Scientist: The target is a DUF1320 domain-containing protein from Hoeflea: MTNPIVTIDDLQTRIGGRELLQLAGVGNLNDDDGRVLHEPRLNEEISFASQLISGYLATRYPAIATLEAASQPDLIKGYAADIVRYRLRARSGDRNTVTEEVRKRYEDAIGWLKDVARGRANADLEELQANAKGSSQTGDVRTYQPAARAPGILEGWR
The starting minibinder is: SDLEEYIERLFFQTKAFLNYVEEFRENHGGEPPEDELEDFIEAIEDAVEEIREYLLEEIRRHQ

Predicted structure:
Amino acid sequence: MTNPIVTIDDLQTRIGGRELLQLAGVGNLNDDDGRVLHEPRLNEEISFASQLISGYLATRYPAIATLEAASQPDLIKGYAADIVRYRLRARSGDRNTVTEEVRKRYEDAIGWLKDVARGRANADLEELQANAKGSSQTGDVRTYQPAARAPGILEGWR
Amino acid sequence: SDLEEYIERLFFQTKAFLNYVEEFRENHGGEPPEDELEDFIEAIEDAVEEIREYLLEEIRRHQ
Repeated sequence: MTNPIVTIDDLQTRIGGRELLQLAGVGNLNDDDGRVLHEPRLNEEISFASQLISGYLATRYPAIATLEAASQPDLIKGYAADIVRYRLRARSGDRNTVTEEVRKRYEDAIGWLKDVARGRANADLEELQANAKGSSQTGDVRTYQPAARAPGILEGWR
Repeated sequence: SDLEEYIERLFFQTKAFLNYVEEFRENHGGEPPEDELEDFIEAIEDAVEEIREYLLEEIRRHQ
């Protein structure tokens, strides 16, 4: 499983706490202070965005799967939030809540990810370049071994 | 080689898709609706198309 690229706190900052409560809140509808965020739903959408982004970027930028959210580049976290916002609005049951701007930001995020994956753009972000040349966190006491270039699966194909 | 890199991209896109599906199953006990998977399916299709384009270019080079 890929580490989350954004946290719920990141979503509150980037989307806005009031909007997030309206899209993914539970509790008293008459009192915004009485509503709380539905964290399992938000974590599901964070997982969606994190897996999707990692799928596009991990071949060239293996660090995307293993960096803590606080260490991810702001651009990547912004795209993750845009994907989450789009999906939260799309799942509200009313397509009119997916405004043209929200859809455009989502499409731009996907387009950029495709361009980076194809070598037409660079994610030359300092945070990702620390591990771009297959540098791994060897020797550290870690709970998992990231599949930085998936070399074993390709070899197994032969 | 360039082909191995394109195959790695397909592998990572497929892995991302399967990881999300596995998490959904754990949380909901069933399969995600198809429309929730469209972005992952598109990513996989793009990776396959990239392989196809590479192979067709290799064929043209032998003409």

Colleague: Every structure and outcome here is a computed prediction, with no binding measurements behind it.

Scientist: Does predicted binding rise with the binder replacements E4I, F11M, F12I and D46Q?

Colleague: No, it falls sharply, and the variant cannot be reliably placed. In helix 1, Phe12 rests against target Ala58, Thr59 and Arg149, while Glu4 and Phe11 contribute little. In helix 2, Asp46 pairs with target Lys114 and Arg118. Losing the ring or that charge could hurt, but the effects are inseparable.

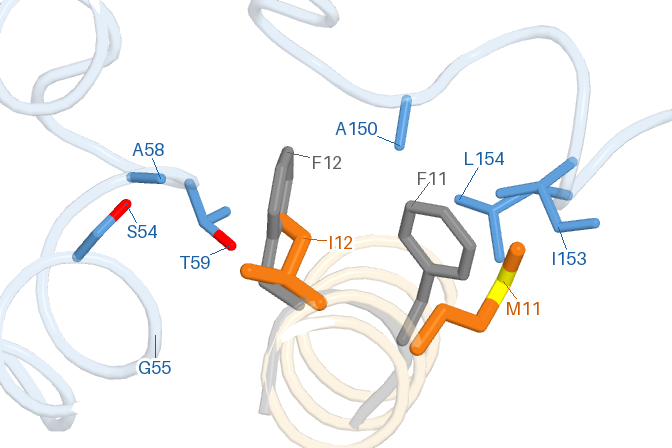
F12I and F11M overlaid on the earlier pose near target Ala58, Thr59 and Leu154, with old side chains gray, new ones orange and target residues blue. Throughout, dashed lines are the polar contacts of just the one model drawn; only those that persist from model to model count as bonds in the text.

Scientist: Does Q13I push the modelled affinity up or down?

Colleague: Down, with no dependable pose. Gln13 in helix 1 lies against target Gly55 and Tyr56 and hydrogen-bonds to the Gly55 backbone. Isoleucine cannot make that bond, and its branching near the backbone may fit poorly here.

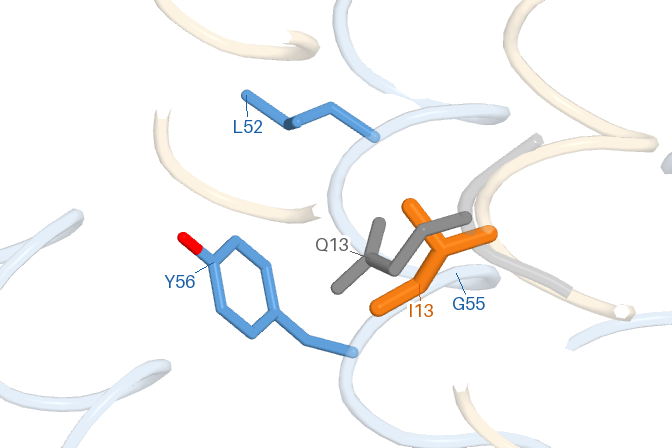
Q13I beside target Leu52, Gly55 and Tyr56.

Scientist: Rank F12D with E50Q against the current lead, still the starting design. Which is predicted to bind more strongly?

Colleague: The lead, by far; the variant's placement is uncertain. Glu50 in helix 2 only grazes target Arg118, so I suspect the replacement of Phe12, which puts a small charged group where a ring covers target Ala58 and Thr59.

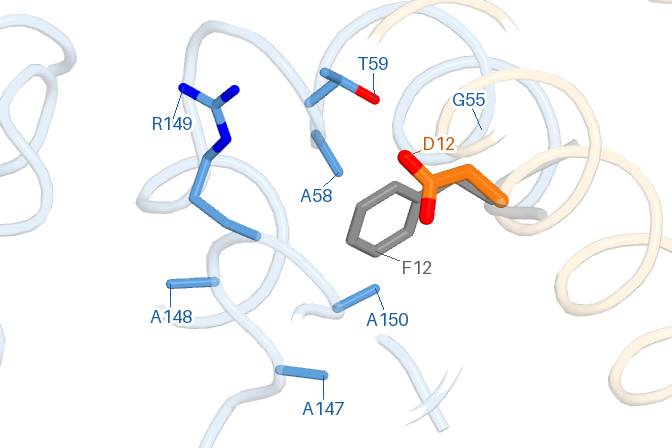
F12D overlaid on the earlier pose near target Ala58, Thr59 and Arg149.

Scientist: Would E8I, F12N, E23W and F24S make the binder better?

Colleague: Probably not; it looks worse in the prediction and finds no clear position. These helix 1 replacements remove Glu8's salt bridge to target Arg149, Phe12's ring, Glu23's hydrogen bond to target Ser47 and Phe24's contact with target Glu44. No single one can be blamed.

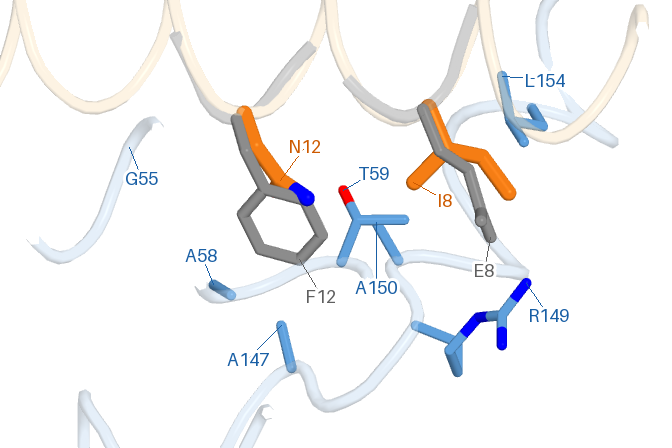
F12N and E8I overlaid on the earlier pose near target Thr59, Arg149 and Leu154.

Scientist: Is binding expected to rise with E4D, E8D, F11K and E42N?

Colleague: No, it falls, and the binder shifts. The shorter Asp8 loses the salt bridge to target Arg149 and just brushes target Thr59. Neutral Asn42 in helix 2 gives up the pairing with target Lys114, while Asp4 and Lys11 make no lasting contact. The lost charge pairs may explain the drop.

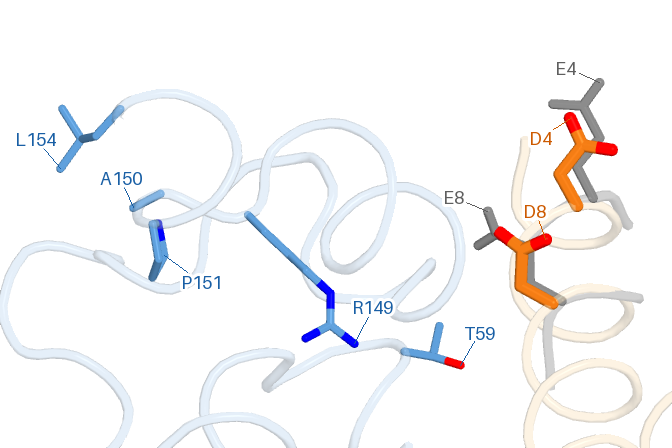
E8D and E4D near target Thr59, Arg149 and Leu154.

Scientist: Which way does Y20F move the predicted affinity?

Colleague: Up, and it becomes the current lead. This helix 1 ring stays against target Phe48 but loses the hydroxyl that bonds to target Arg87. Elsewhere, binder Glu5 and Glu50 gain contact with target Arg60 and Arg118, and Gln13 loses its backbone bond. A purely nonpolar ring may suit the Phe48 surface better.

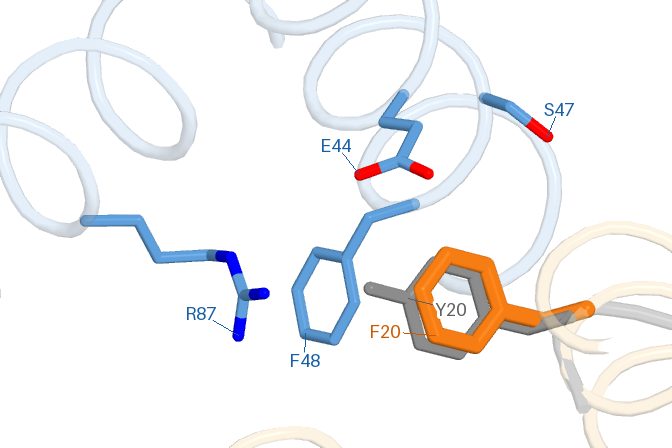
Y20F among target Glu44, Ser47, Phe48 and Arg87.

Scientist: How do F12N, E23W and A43I together rank against the current lead?

Colleague: The lead is predicted to bind far more strongly, and the variant has no trustworthy pose. Besides losing Phe12's ring and Glu23's bond to target Ser47, it enlarges Ala43 in helix 2, which sits against target Tyr56. Crowding there is possible but unproven.

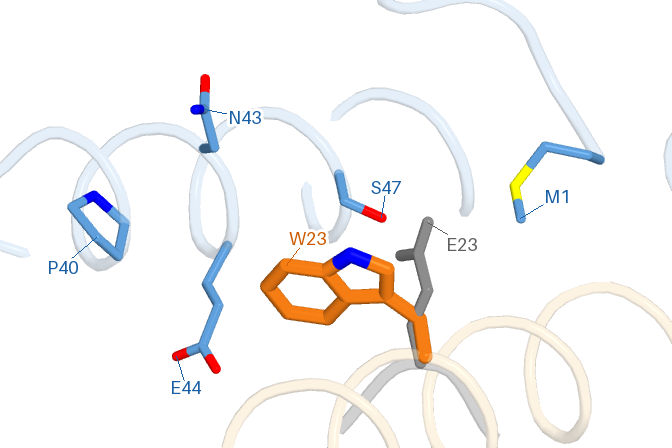
E23W overlaid on the earlier pose near target Met1, Asn43, Glu44 and Ser47.

Scientist: Would F12N alone improve the binder?

Colleague: Probably not; it is predicted to be much worse, again without a clear placement. This lead seems to depend on the ring covering target Ala58 and Thr59, and its loss alone could account for the previous step.

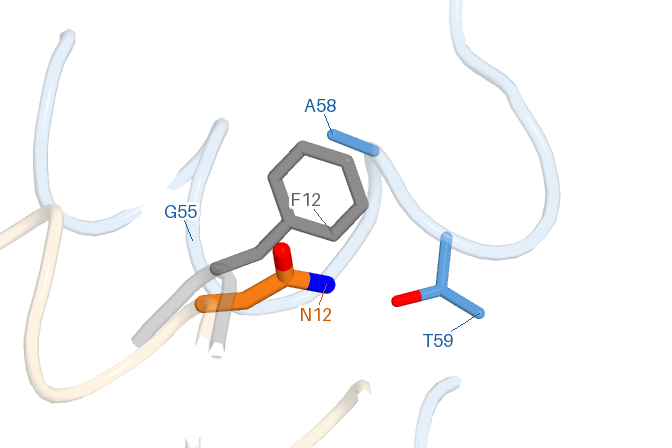
F12N overlaid on the earlier pose near target Gly55, Ala58 and Thr59.

Scientist: Does computed binding rise with H28Q and E36S?

Colleague: Yes, it rises, so both are carried forward. At the end of helix 1, Gln28 trades histidine's bond to target Glu44 for one to the backbone of target Pro40. In helix 2, Glu36 pairs with target Arg87 and Arg91 but sits near target Glu45; Ser36 hydrogen-bonds to both arginines without that likely repulsion. The binder also shifts, bringing Phe20 against target Ser47 and Gln51, so the credit is hard to divide.

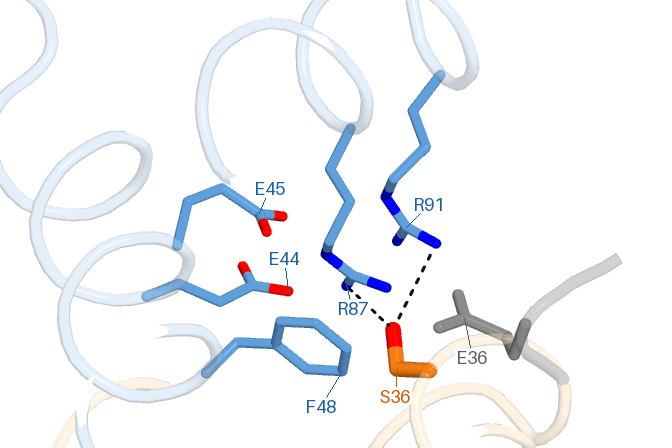
E36S near target Glu45, Phe48, Arg87 and Arg91.

Scientist: What is your view on E8N with E23G: predicted affinity up or down?

Colleague: Down, and the binder sits differently. Glu8 touches target Tyr144 and bonds through its backbone to target Thr59, whereas Asn8 holds no stable contact. Gly23 loses glutamate's hydrogen bonds to target Ser47 and Gln51, and glycine may also loosen helix 1.

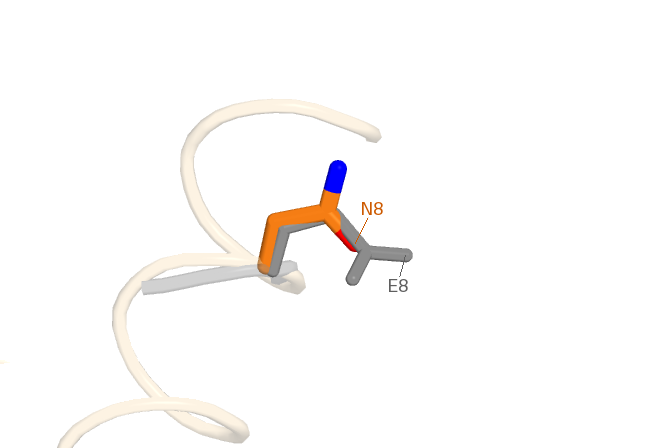
E8N, with the old binder overlaid on the new pose and no target residue near enough to draw.

Scientist: Which should bind more strongly, the current lead or a variant with D2S, E4L and F12N?

Colleague: The lead, in the prediction. Positions 2 and 4, early in helix 1, stay clear of the target. Asn12 hydrogen-bonds to target Thr59 but gives up the ring's contacts with target Ala58 and Tyr144. The binder shifts and its Asp39 and Asp46 gain salt bridges, apparently too little to offset the losses.

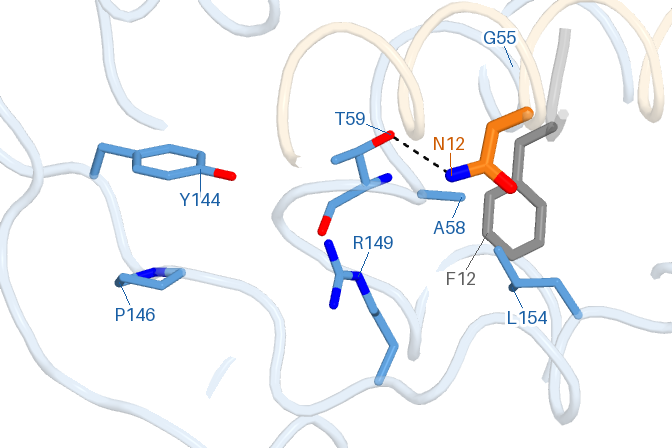
F12N near target Ala58, Thr59 and Tyr144.

Scientist: Would Y6E and Q13L make a better binder?

Colleague: Probably not; predicted binding looks about the same, so the lead stays. In helix 1, Glu6 skims target Arg118, where tyrosine had no regular partner. Leu13 keeps glutamine's contacts with target Gly55 and Tyr56, so isoleucine's earlier trouble may reflect shape more than lost polarity. The pose moves, gaining salt bridges but losing hydrogen bonds.

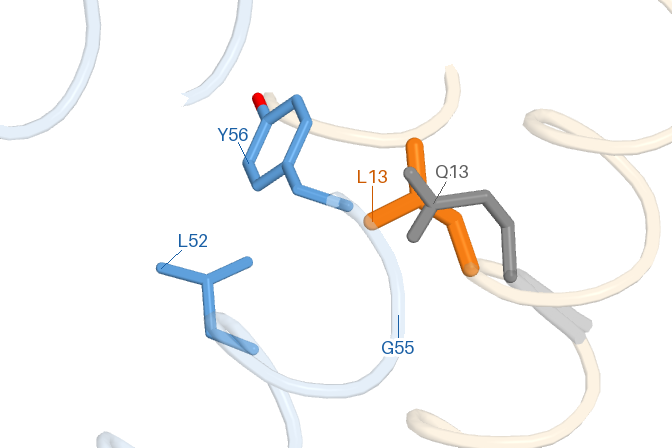
Q13L beside target Leu52, Gly55 and Tyr56.

Scientist: Do E23A, Q28N, D39I and E42M raise predicted binding?

Colleague: No, it drops steeply, and the placement becomes unreliable. Glu23 and Gln28 supply hydrogen bonds from helix 1. In helix 2, Asp39 bonds to target Tyr106 and Glu42 pairs with target Lys114. Nonpolar side chains cannot replace such bonds, and the shorter Asn28 may not reach target Pro40.

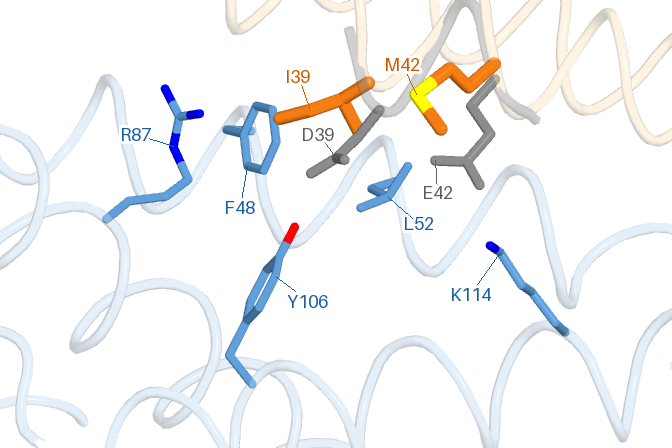
D39I and E42M overlaid on the earlier pose near target Phe48, Arg87, Tyr106 and Lys114.

Scientist: Do R9D, F11M and N19Y send the modelled affinity up or down?

Colleague: Far down, with no settled pose. In helix 1, Arg9 touches target Thr59 and bonds to the backbone of target Ala117, which a short aspartate is unlikely to manage. Tyr19 adds bulk where asparagine meets target Gln51, while Phe11 has no consistent contact. The main cause is unclear.

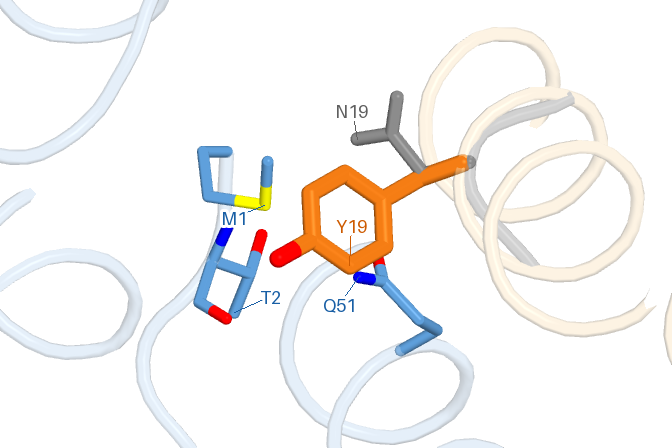
N19Y overlaid on the earlier pose near target Met1, Thr2 and Gln51.

Scientist: Rank Q13L, E23W and P33S together against the current lead.

Colleague: The variant appears stronger in the prediction and takes the lead. Leu13 still rests on target Gly55 and Tyr56. Trp23 exchanges hydrogen bonds for broad contact with target Asn43, Glu44 and Ser47. In the connecting loop, Pro33 hardly reaches target Arg91, whereas Ser33 bonds to target Glu44 through side chain and backbone. The binder shifts, and any of these could contribute. The earlier Trp23 variants also carried F12N, which may have masked a benefit.

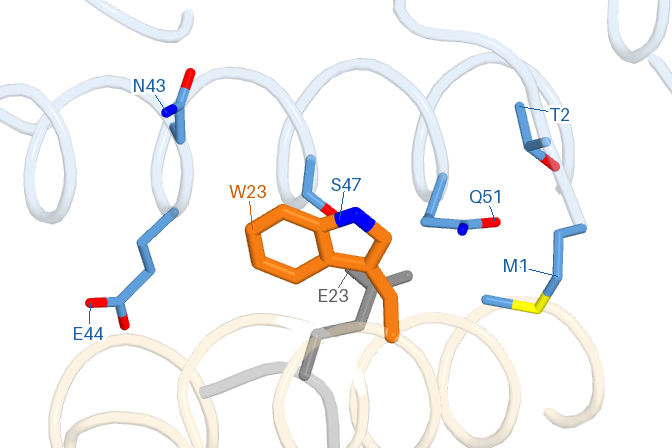
E23W near target Asn43, Glu44, Ser47 and Gln51.

Scientist: Would Y6E, R9L, F12N and V48A make the binder better?

Colleague: Probably, yes; predicted binding improves, and all are kept. Glu6 forms a salt bridge with target Arg118. Leu9 removes a positive charge near that arginine and nestles against target Tyr56 and Ala117. Asn12 touches target Ala58 and hydrogen-bonds to target Thr59, as binder Glu8 now does too. Ala48 in helix 2, like the valine before it, stays off the interface. The improved surroundings may make Phe12's ring dispensable, though nothing shows that asparagine itself helps.

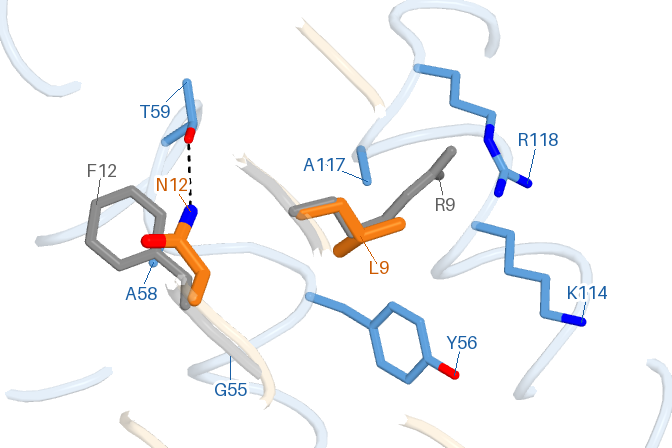
R9L and F12N near target Tyr56, Ala58, Thr59, Ala117 and Arg118.

Scientist: Which design is best overall?

Colleague: That last one, predicted to be far better than the start and with a confidently modelled interface: SDLEEEIELLFNLTKAFLNFVEWFRENQGGEPSEDSLEDFIEAIEDAAEEIREYLLEEIRRHQ

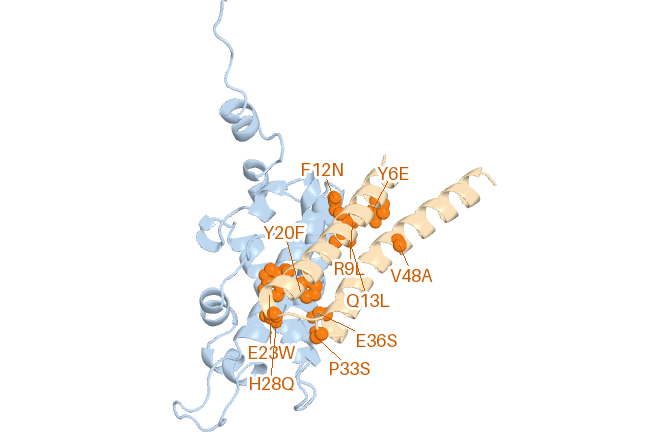
The whole final complex, target pale blue and binder pale orange, with side chains that differ from the start as orange spheres.

Scientist: What does this target want from a binder?

Colleague: The predictions favor a nonpolar center: binder Phe20 and Phe40 against target Phe48 and Gln51, Leu9 and Leu13 around target Tyr56, and Trp23 and Phe24 over target Glu44. Around it they favor hydrogen-bonding side chains at binder positions 8, 28, 33 and 36, and acidic ones at 6, 35, 39 and 46, facing target Arg118, Arg41, Arg91, Arg87 and Lys114. Only Y20F is shown to help on its own; the other gains come in groups.

They disfavor isoleucine at binder position 13, stripping several polar contacts at once and, more tentatively, a positive charge near target Arg118. Position 12 depends on context: removing phenylalanine accompanies a predicted loss in every variant except the last, where the neighboring positions have changed too.